Designing an antibody against a bacterial Cro/CI-related regulator

The target was a bacterial transcription regulator related to the Cro/CI family. The binder, an antibody Fv, addressed a site made of helices and neighboring loops.

The target sequence: MPVDEPHRVLCHLDDLLERRGMTLAALADAVGVTVVNLSVLKNNRAKAVRFSTLTAICEALDCAVGELFTIAPE

The starting Fv: VH: EVKLQESGGGLVQPGGSLKLSCATSGFTLSSYFMYWVRQTPEKRLEWVAYITGLLGLKYYPDTVKGRFTISRDNAKNTLYLQMSRLKSEDTAMYYCARKDQLTRKLYWGQGTTVTVSS VL: DIVLTQSPSSLSASLGDTITITCHASQNVYDYLSWYQQKPGNIPKLLIYKTSNLNTGVPSRFSGSGSGTGFTLTISSLQPEDIATYYCQQSLGGKLTFGGGTKLEIK

Predicted structure:
């Protein structure tokens, strides 16, 4: 099914965390998820993210969804 | 067209309370970070509250924390600022503003004047 | 908190001059810096957003430059309508801060 298929989604969480001066741990606490779950996302290893989690991340980072994710060219 | 109009300002004594309103139109209120920004008589600009978009998280600088409360009524397209235990240094023109997350532009209302004086 | 320091606080110049106003941020704000113009009795009007992008309807004699901690607003060919106070503003995160303003007068 689609979640096991290759994808070209790139997560820019590292850059956004740096720009906002926020630690991964602080974001995890603000969003209500584990640091491990955010680390999987940060390192482009996530298969999915719930829209509610996505909303919380973007509001905590004060960013648009399109700043958090892009599609790698291919 | 984005429109923001503040109301509810006036003259109050120190220790008093006021509730400001900001009527909005031309956008979905709950989709944007919304701010109260004030301009003092010395022309200094400073934020005093903001509320995030969908989640509605609320933030305040230490100078007003515990005295000011931002809120919104999405059905009425209205943003509020409840101010209590007012001090003379709270005298200012109060603006509501909408922030665009991508461009970082602020869209300003017309302002409402709050004067705290004996 | 990110502090913005504008220089100069006031400036007197002649019509047709080119002037610069600087804004220094106490920490890196990347390109999240805007410039506003406020004429007496009016609300702040956006001139430049994200360092160098001209807002719609703003004359091209206004320009912005910089990055990180140092930013400049340049106004060329000064016109009488440019009499105003100018503010820089950062929006790196949710907490907005403003410079102290630069009052421009025309001789």
């Amino acid at each position: 099914m689609p979640v096991d298929e290759p994808h070209r989604v790139l997560c820019h969480l590292d850059d956004l965390l740096e720009r906002r001066g926020m630690t991964l741990a602080a974001l995890a606490d603000a969003v209500g998820v584990t640091v491990v779950n955010l680390s999987v996302l940060k390192n482009n290893r996530a298969k999915a993210v719930r829209f509610s989690t996505l909303t919380a991340i973007c509001e905590a980072l004060d960013c648009a969804v399109g700043e958090l994710f892009t599609i790698a060219p291919e | 067209e984005v429109k923001l109009q503040e109301s509810g300002g006036g003259l109050v004594q120190p220790g008093g309370s006021l509730k400001l309103s900001c009527a909005t139109s031309g956008f979905t209120l709950s989709s944007y970070f919304m701010y109260w920004v004030r301009q003092t008589p010395e022309k200094r600009l400073e934020w005093v509250a903001y509320i995030t978009g969908l989640l509605g998280l609320k933030y305040y600088p230490d100078t007003v924390k515990g005295r000011f409360t931002i809120s919104r009524d999405n059905a009425k397209n209205t943003l509020y600022l409840q101010m209590s235990r007012l001090k003379s240094e709270d005298t200012a023109m109060y603006y509501c503003a909408r922030k665009d997350q991508l461009t970082r532009k602020l869209y300003w209302g017309q302002g409402t004047t709050v004067t705290v004086s004996s | 908190d990110i502090v913005l320091t504008q220089s100069p606080s006031s400036l007197s110049a002649s019509l047709g001059d080119t002037i610069t106003i600087t804004c220094h941020a106490s920490q890196n704000v990347y390109d999240y810096l805007s410039w506003y113009q406020q004429k007496p009795g009016n609300i702040p009007k956006l001139l430049i957003y994200k360092t160098s992008n001209l807002n719609t309807g703003v004359p091209s004699r206004f320009s912005g430059s910089g990055s990180g901690t140092g930013f400049t607003l340049t106004i060329s060919s000064l016109q009488p309508e440019d009499i105003a106070t100018y503010y820089c503003q950062q929006s790196l995160g949710g907490k907005l801060t403003f410079g102290g303003g630069t009052k421009l007068e025309i001789k």

Residues are numbered sequentially along each chain, not by an antibody scheme. All structures and changes in binding came from calculation, not experiment.

At the start, VH gathered around target Glu59 and Asp62, while VL met target Arg19 and Arg20. Each variant was built on, and compared with, the best design so far, called the reference.

The first variant changed VH Tyr50 to Arg, Leu57 to Ile and Tyr59 to Glu, and predicted binding was stronger. None of these positions held a steady target contact before or after, so direct contacts did not explain the gain. All three mutations entered the reference.

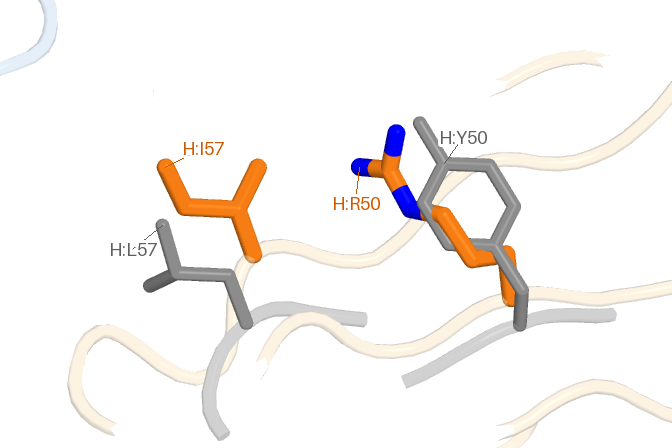
VH Tyr50 to Arg and Leu57 to Ile, with old side chains gray and new ones orange; target residues, blue in other close-ups, are too distant to appear. In every panel, a dashed line is a polar contact in that particular model; a bond that most other predictions lack is treated as absent in the text.

With VH Gly53 to Pro and Leu54 to Lys, computed binding stayed about level. Proline traded a backbone hydrogen bond to target Glu59 for packing against it. Lysine kept its own backbone bond to that glutamate but lost leucine's contact with target Thr55. Gains and losses may have cancelled, and the reference stood.

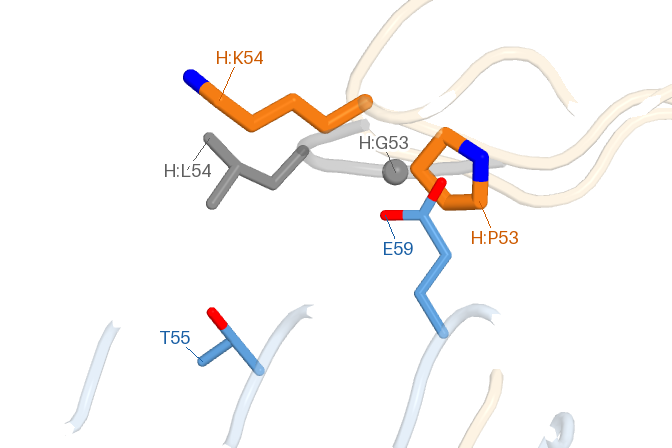
VH Leu54 to Lys and Gly53 to Pro, with target Thr55 and Glu59.

VH Leu102 to Val with VL Tyr32 to His weakened the modelled interaction. The leucine had rested against target Ala64 and Glu67, whereas valine only grazed Ala64. Histidine lost the tyrosine's hydrogen bond to target Arg20. Both replacements were probably too short, and neither was kept.

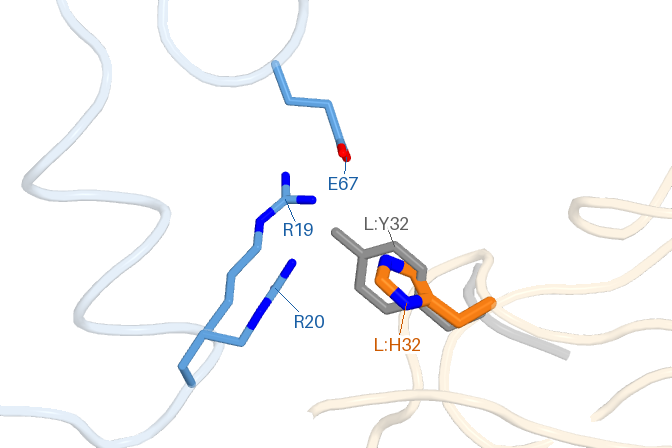
VL Tyr32 to His, with target Arg19, Arg20 and Glu67.

VH Gly53 to Pro, now paired with VH Lys99 to Arg, was favored by the calculation. Proline again lay against target Glu59, and arginine preserved the salt bridge to target Asp62, which its flat, charged tip suits well. VH Arg50 also bridged to Asp62, and VH Ile57 reached target Ala60. Those contacts had appeared in the level proline variant too, so they could not alone explain the gain. This became the reference.

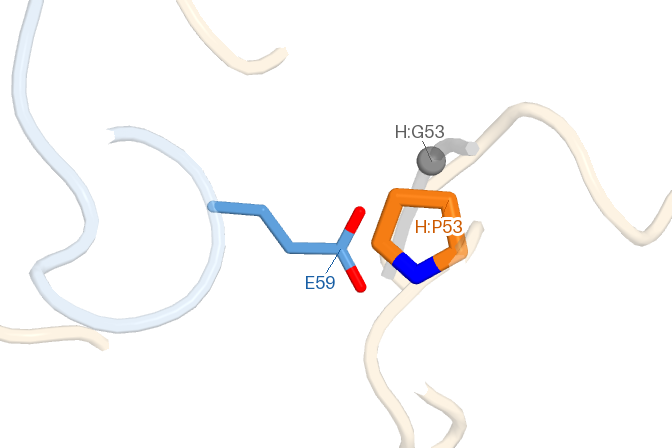
VH Gly53 to Pro, with target Glu59.

Returning VH Arg50 to Tyr while changing VL Leu92 to Ala sent computed binding sharply down. Tyrosine gave up the salt bridge to target Asp62, and alanine lost leucine's contact with target Arg19. A salt bridge from VH Glu59 to target Arg20 also vanished. The variant was discarded.

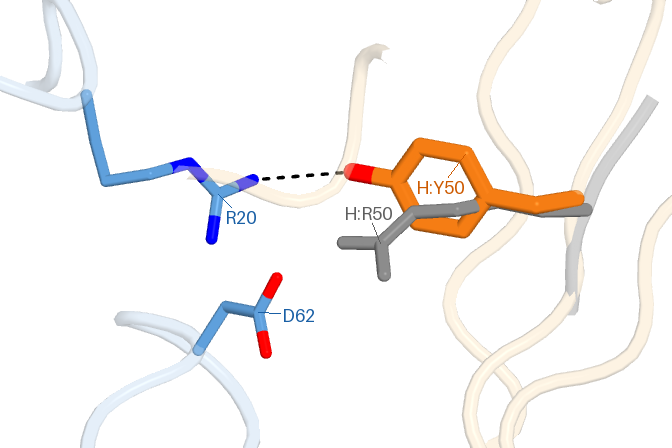
VH Arg50 to Tyr, with target Arg20 and Asp62.

VH Thr52 to Asn, VH Pro53 to Asn and VL Leu92 to Trp made predicted binding far weaker, and were dropped. The threonine had hydrogen-bonded to target Glu59, with proline alongside, and the leucine had touched target Arg19. No reliable complex emerged, so the cause remained open.

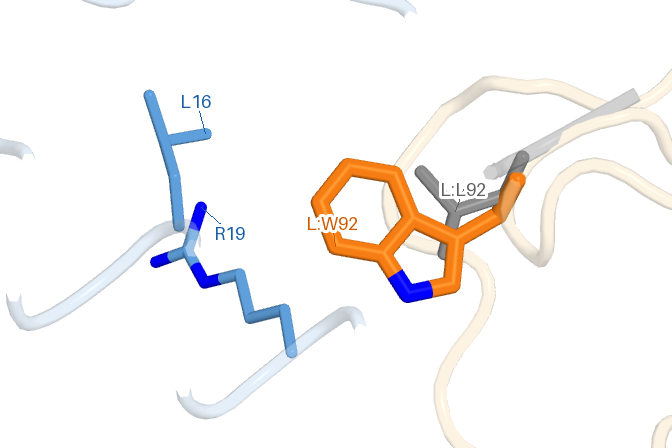
VL Leu92 to Trp, with target Leu16 and Arg19.

The calculation strongly disfavored VH Glu59 to Tyr with VL Tyr32 to Gly. A hydrogen bond to the backbone of target Ala60 replaced the salt bridge to target Arg20, while glycine erased the tyrosine's hydrogen bond, by then made with target Glu67. Losing these charged partners probably outweighed the new bond, and the reference held.

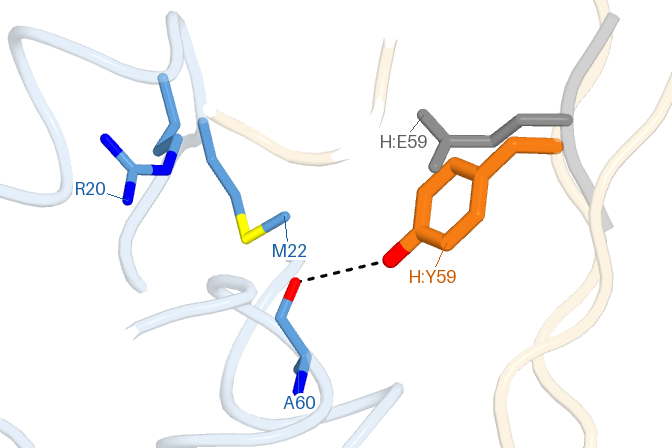
VH Glu59 to Tyr, with target Arg20, Met22 and Ala60.

For VH Arg104 to Lys with VL Gly93 to Ala, computed binding went down. Lysine still bridged to target Asp62, and alanine leaned on target Arg20, which glycine had only brushed. These contacts offered no clear reason for the decline, and the pair was set aside.

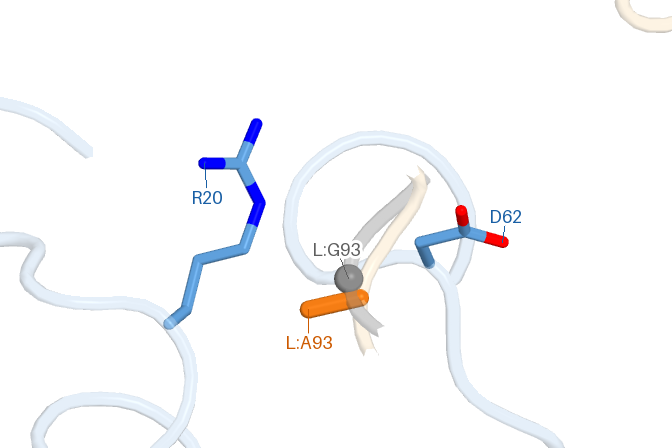
VL Gly93 to Ala, with target Arg20 and Asp62.

When VL Leu92 went to Thr and Gly94 to Tyr, the modelled interaction got much weaker. Threonine hardly reached target Arg19, and position 94 lost its backbone hydrogen bond to target Asp62, perhaps because that bond needed glycine's flexibility. The VH Arg50 bridge to Asp62 broke too. Neither mutation was retained.

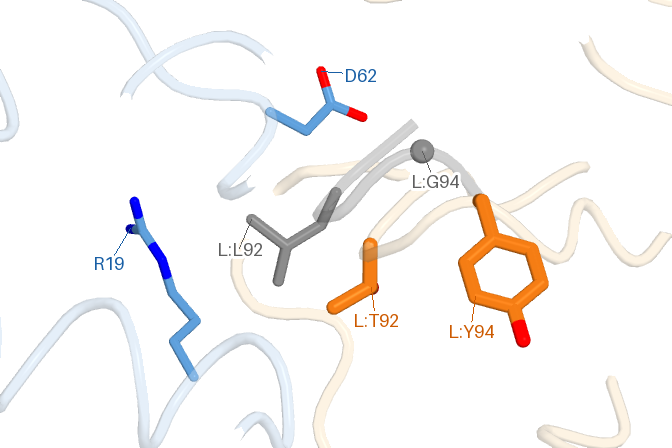
VL Leu92 to Thr and Gly94 to Tyr, with target Arg19 and Asp62.

VH Arg50 to Asp with VL Tyr32 to His was heavily disfavored by the calculation and left behind. The model could not place this Fv with confidence. Aspartate would put a negative charge where arginine had paired with target Asp62, and histidine might miss target Glu67, but both explanations were conjecture.

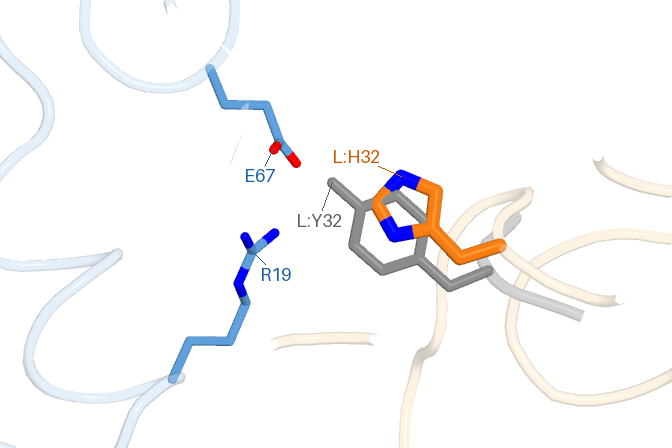
VL Tyr32 to His, overlaid on the reference pose, with target Arg19 and Glu67.

VH Leu54 to Lys with VL Gly93 to Phe strengthened the modelled interaction. Position 54 kept its backbone bond to target Glu59. Where glycine had made only glancing contact, phenylalanine settled against target Leu16, Arg19 and Arg20, and VL Asn28 and Tyr30 gained hydrogen bonds to Arg19. An aromatic ring suits a surface of leucine and long arginine side chains, though its contribution was not isolated. Both mutations joined the reference.

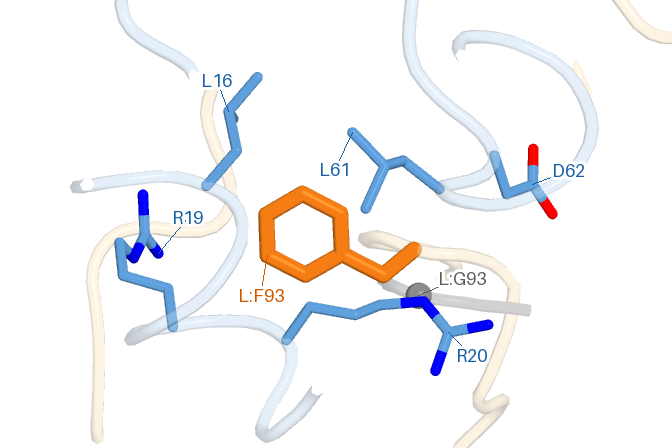
VL Gly93 to Phe, with target Leu16, Arg19, Arg20, Leu61 and Asp62.

After VL Tyr32 to Glu and Phe93 to Pro, predicted binding was far weaker. Glutamate lost the tyrosine's hydrogen bond and packing with target Glu67, whose charge would likely repel it. Proline touched target Asp62 but left Leu16, Arg19 and Arg20 behind. The reference was unchanged.

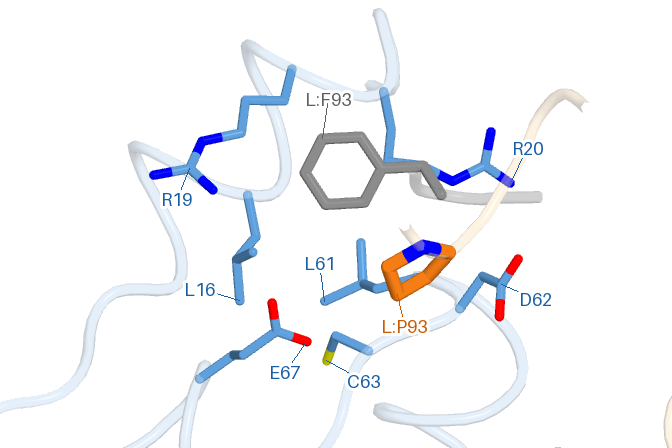
VL Phe93 to Pro, with target Leu16, Arg19, Arg20, Leu61, Asp62, Cys63 and Glu67.

VL Asn28 to Met with Tyr32 to Arg lowered computed binding and was not adopted. Position 28 lost its backbone hydrogen bond to target Arg19. Arginine formed a salt bridge with target Glu67, but both the replaced tyrosine and VL Tyr30 had been packed there, and those contacts disappeared. Complementary charge apparently did not cover the combined losses.

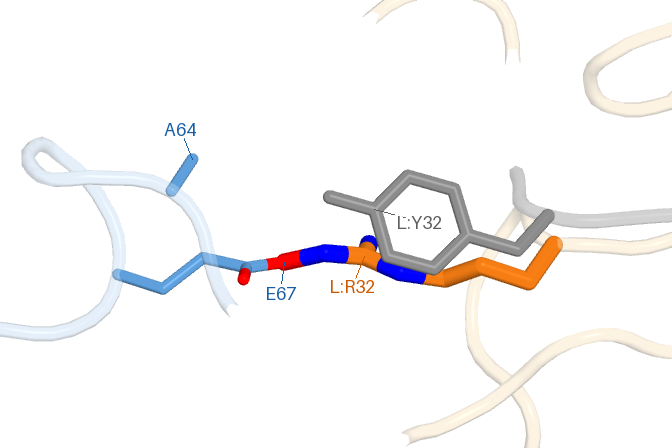
VL Tyr32 to Arg, with target Ala64 and Glu67.

Changing VH Thr52 to Gly and Ile57 to Lys greatly weakened predicted binding. Glycine removed the hydroxyl that had bonded to target Glu59, and lysine brought charge where isoleucine had covered target Ala60. Either might have mattered, but no dependable pose was found, and the variant was dropped.

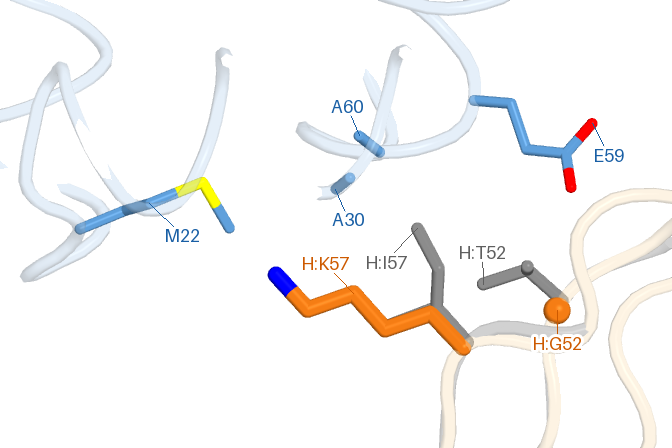
VH Ile57 to Lys and Thr52 to Gly, overlaid on the reference pose, with target Met22, Ala30, Glu59 and Ala60.

With VH Leu55 to Ile and Arg99 to Leu, computed binding fell steeply. Leu55 had nestled against target Ala56 and Glu59, and a leucine at 99 could not replace the salt bridge to target Asp62. The binding geometry was too uncertain to apportion the loss, and the reference remained.

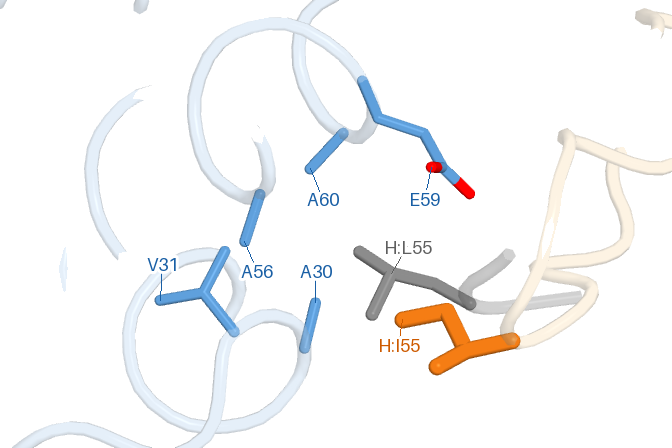
VH Leu55 to Ile, overlaid on the reference pose, with target Ala30, Val31, Ala56, Glu59 and Ala60.

VH Phe33 to Tyr with Lys54 to His left predicted binding essentially unchanged. Tyrosine stayed against target Asp62 and exchanged packing on target Glu59 for a hydrogen bond to its backbone. Histidine kept the main-chain bond to that glutamate, which needs no particular side chain. The pair was not carried forward.

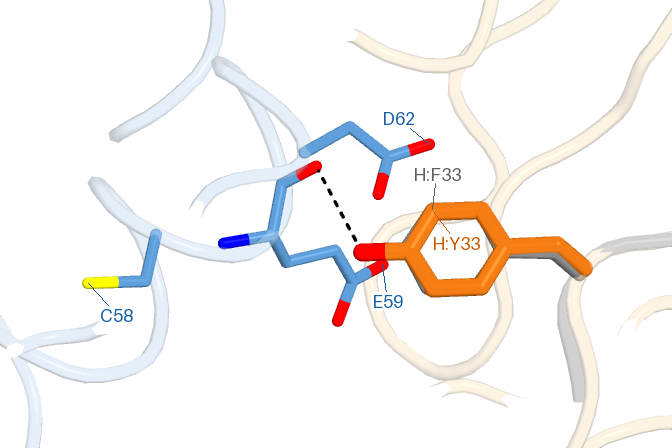
VH Phe33 to Tyr, with target Cys58, Glu59 and Asp62.

VL Phe93 to Glu with Gly94 to Lys made the modelled interaction much weaker. The ring's contacts with target Leu16, Arg19 and Arg20 disappeared, as did the backbone bond to target Asp62, and the Fv shifted. Despite the opposite charges nearby, neither new residue found a steady partner, and neither was kept.

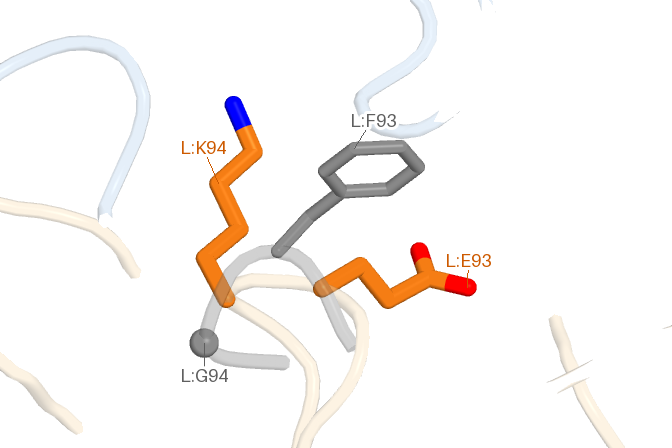
VL Phe93 to Glu and Gly94 to Lys, with the old binder overlaid on the new pose and no target residue near enough to draw.

VH Lys54 to Phe with Arg104 to Gly was disfavored by the calculation. Phenylalanine retained the backbone bond to target Glu59, while glycine lost a salt bridge to target Asp62. That seemed the likelier cost, although VL contacts with target Arg19 and Glu67 also changed. The reference stayed.

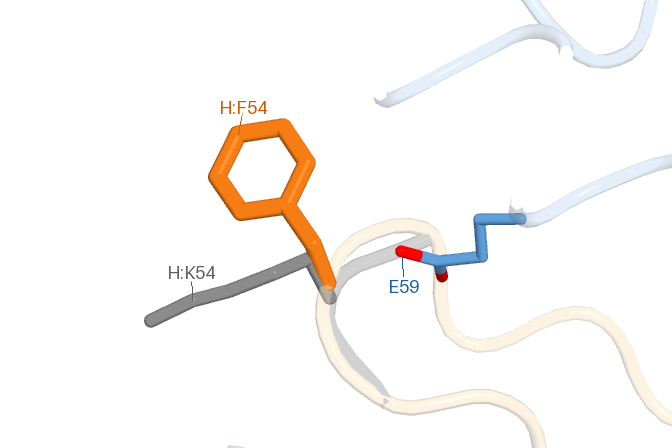
VH Lys54 to Phe, with target Glu59.

The best design therefore carried VH Arg50, Pro53, Lys54, Ile57, Glu59 and Arg99 with VL Phe93. Its interface was modelled with confidence, and its predicted binding was far stronger than at the start.

Its sequence: VH: EVKLQESGGGLVQPGGSLKLSCATSGFTLSSYFMYWVRQTPEKRLEWVARITPKLGIKEYPDTVKGRFTISRDNAKNTLYLQMSRLKSEDTAMYYCARRDQLTRKLYWGQGTTVTVSS VL: DIVLTQSPSSLSASLGDTITITCHASQNVYDYLSWYQQKPGNIPKLLIYKTSNLNTGVPSRFSGSGSGTGFTLTISSLQPEDIATYYCQQSLFGKLTFGGGTKLEIK

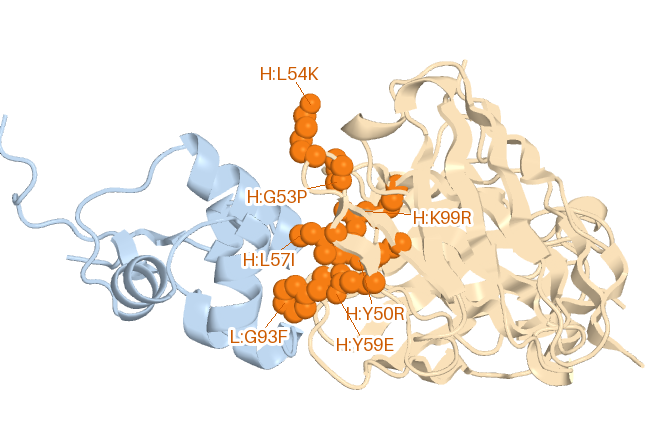
The final complex, with the target pale blue, the binder pale orange and side chains differing from the start as orange spheres.

The predictions favored surrounding target Asp62 with arginines at VH 50, 99 and 104, backed by an aromatic ring at VH 33 and the backbone of VL Gly94. They favored holding target Glu59 with the VH Thr52 hydroxyl, Pro53 and the backbone at 54 and 55, where the side chain at 54 seemed tolerant of change. Nonpolar VH Leu55 and Ile57 suited target Ala56 and Ala60. Target Arg20 was best served by an acid at VH 59 and a ring at VL 93 that also covered Leu16 and Arg19, while target Glu67 suited tyrosines at VL 30 and 32.

Mutations always came in groups, so single-residue lessons remained inferences. Still, the calculations argued against removing the arginines around target Asp62, replacing VH Thr52 or VL Tyr32, Leu92 and Gly94, and trading aromatic packing for charge alone.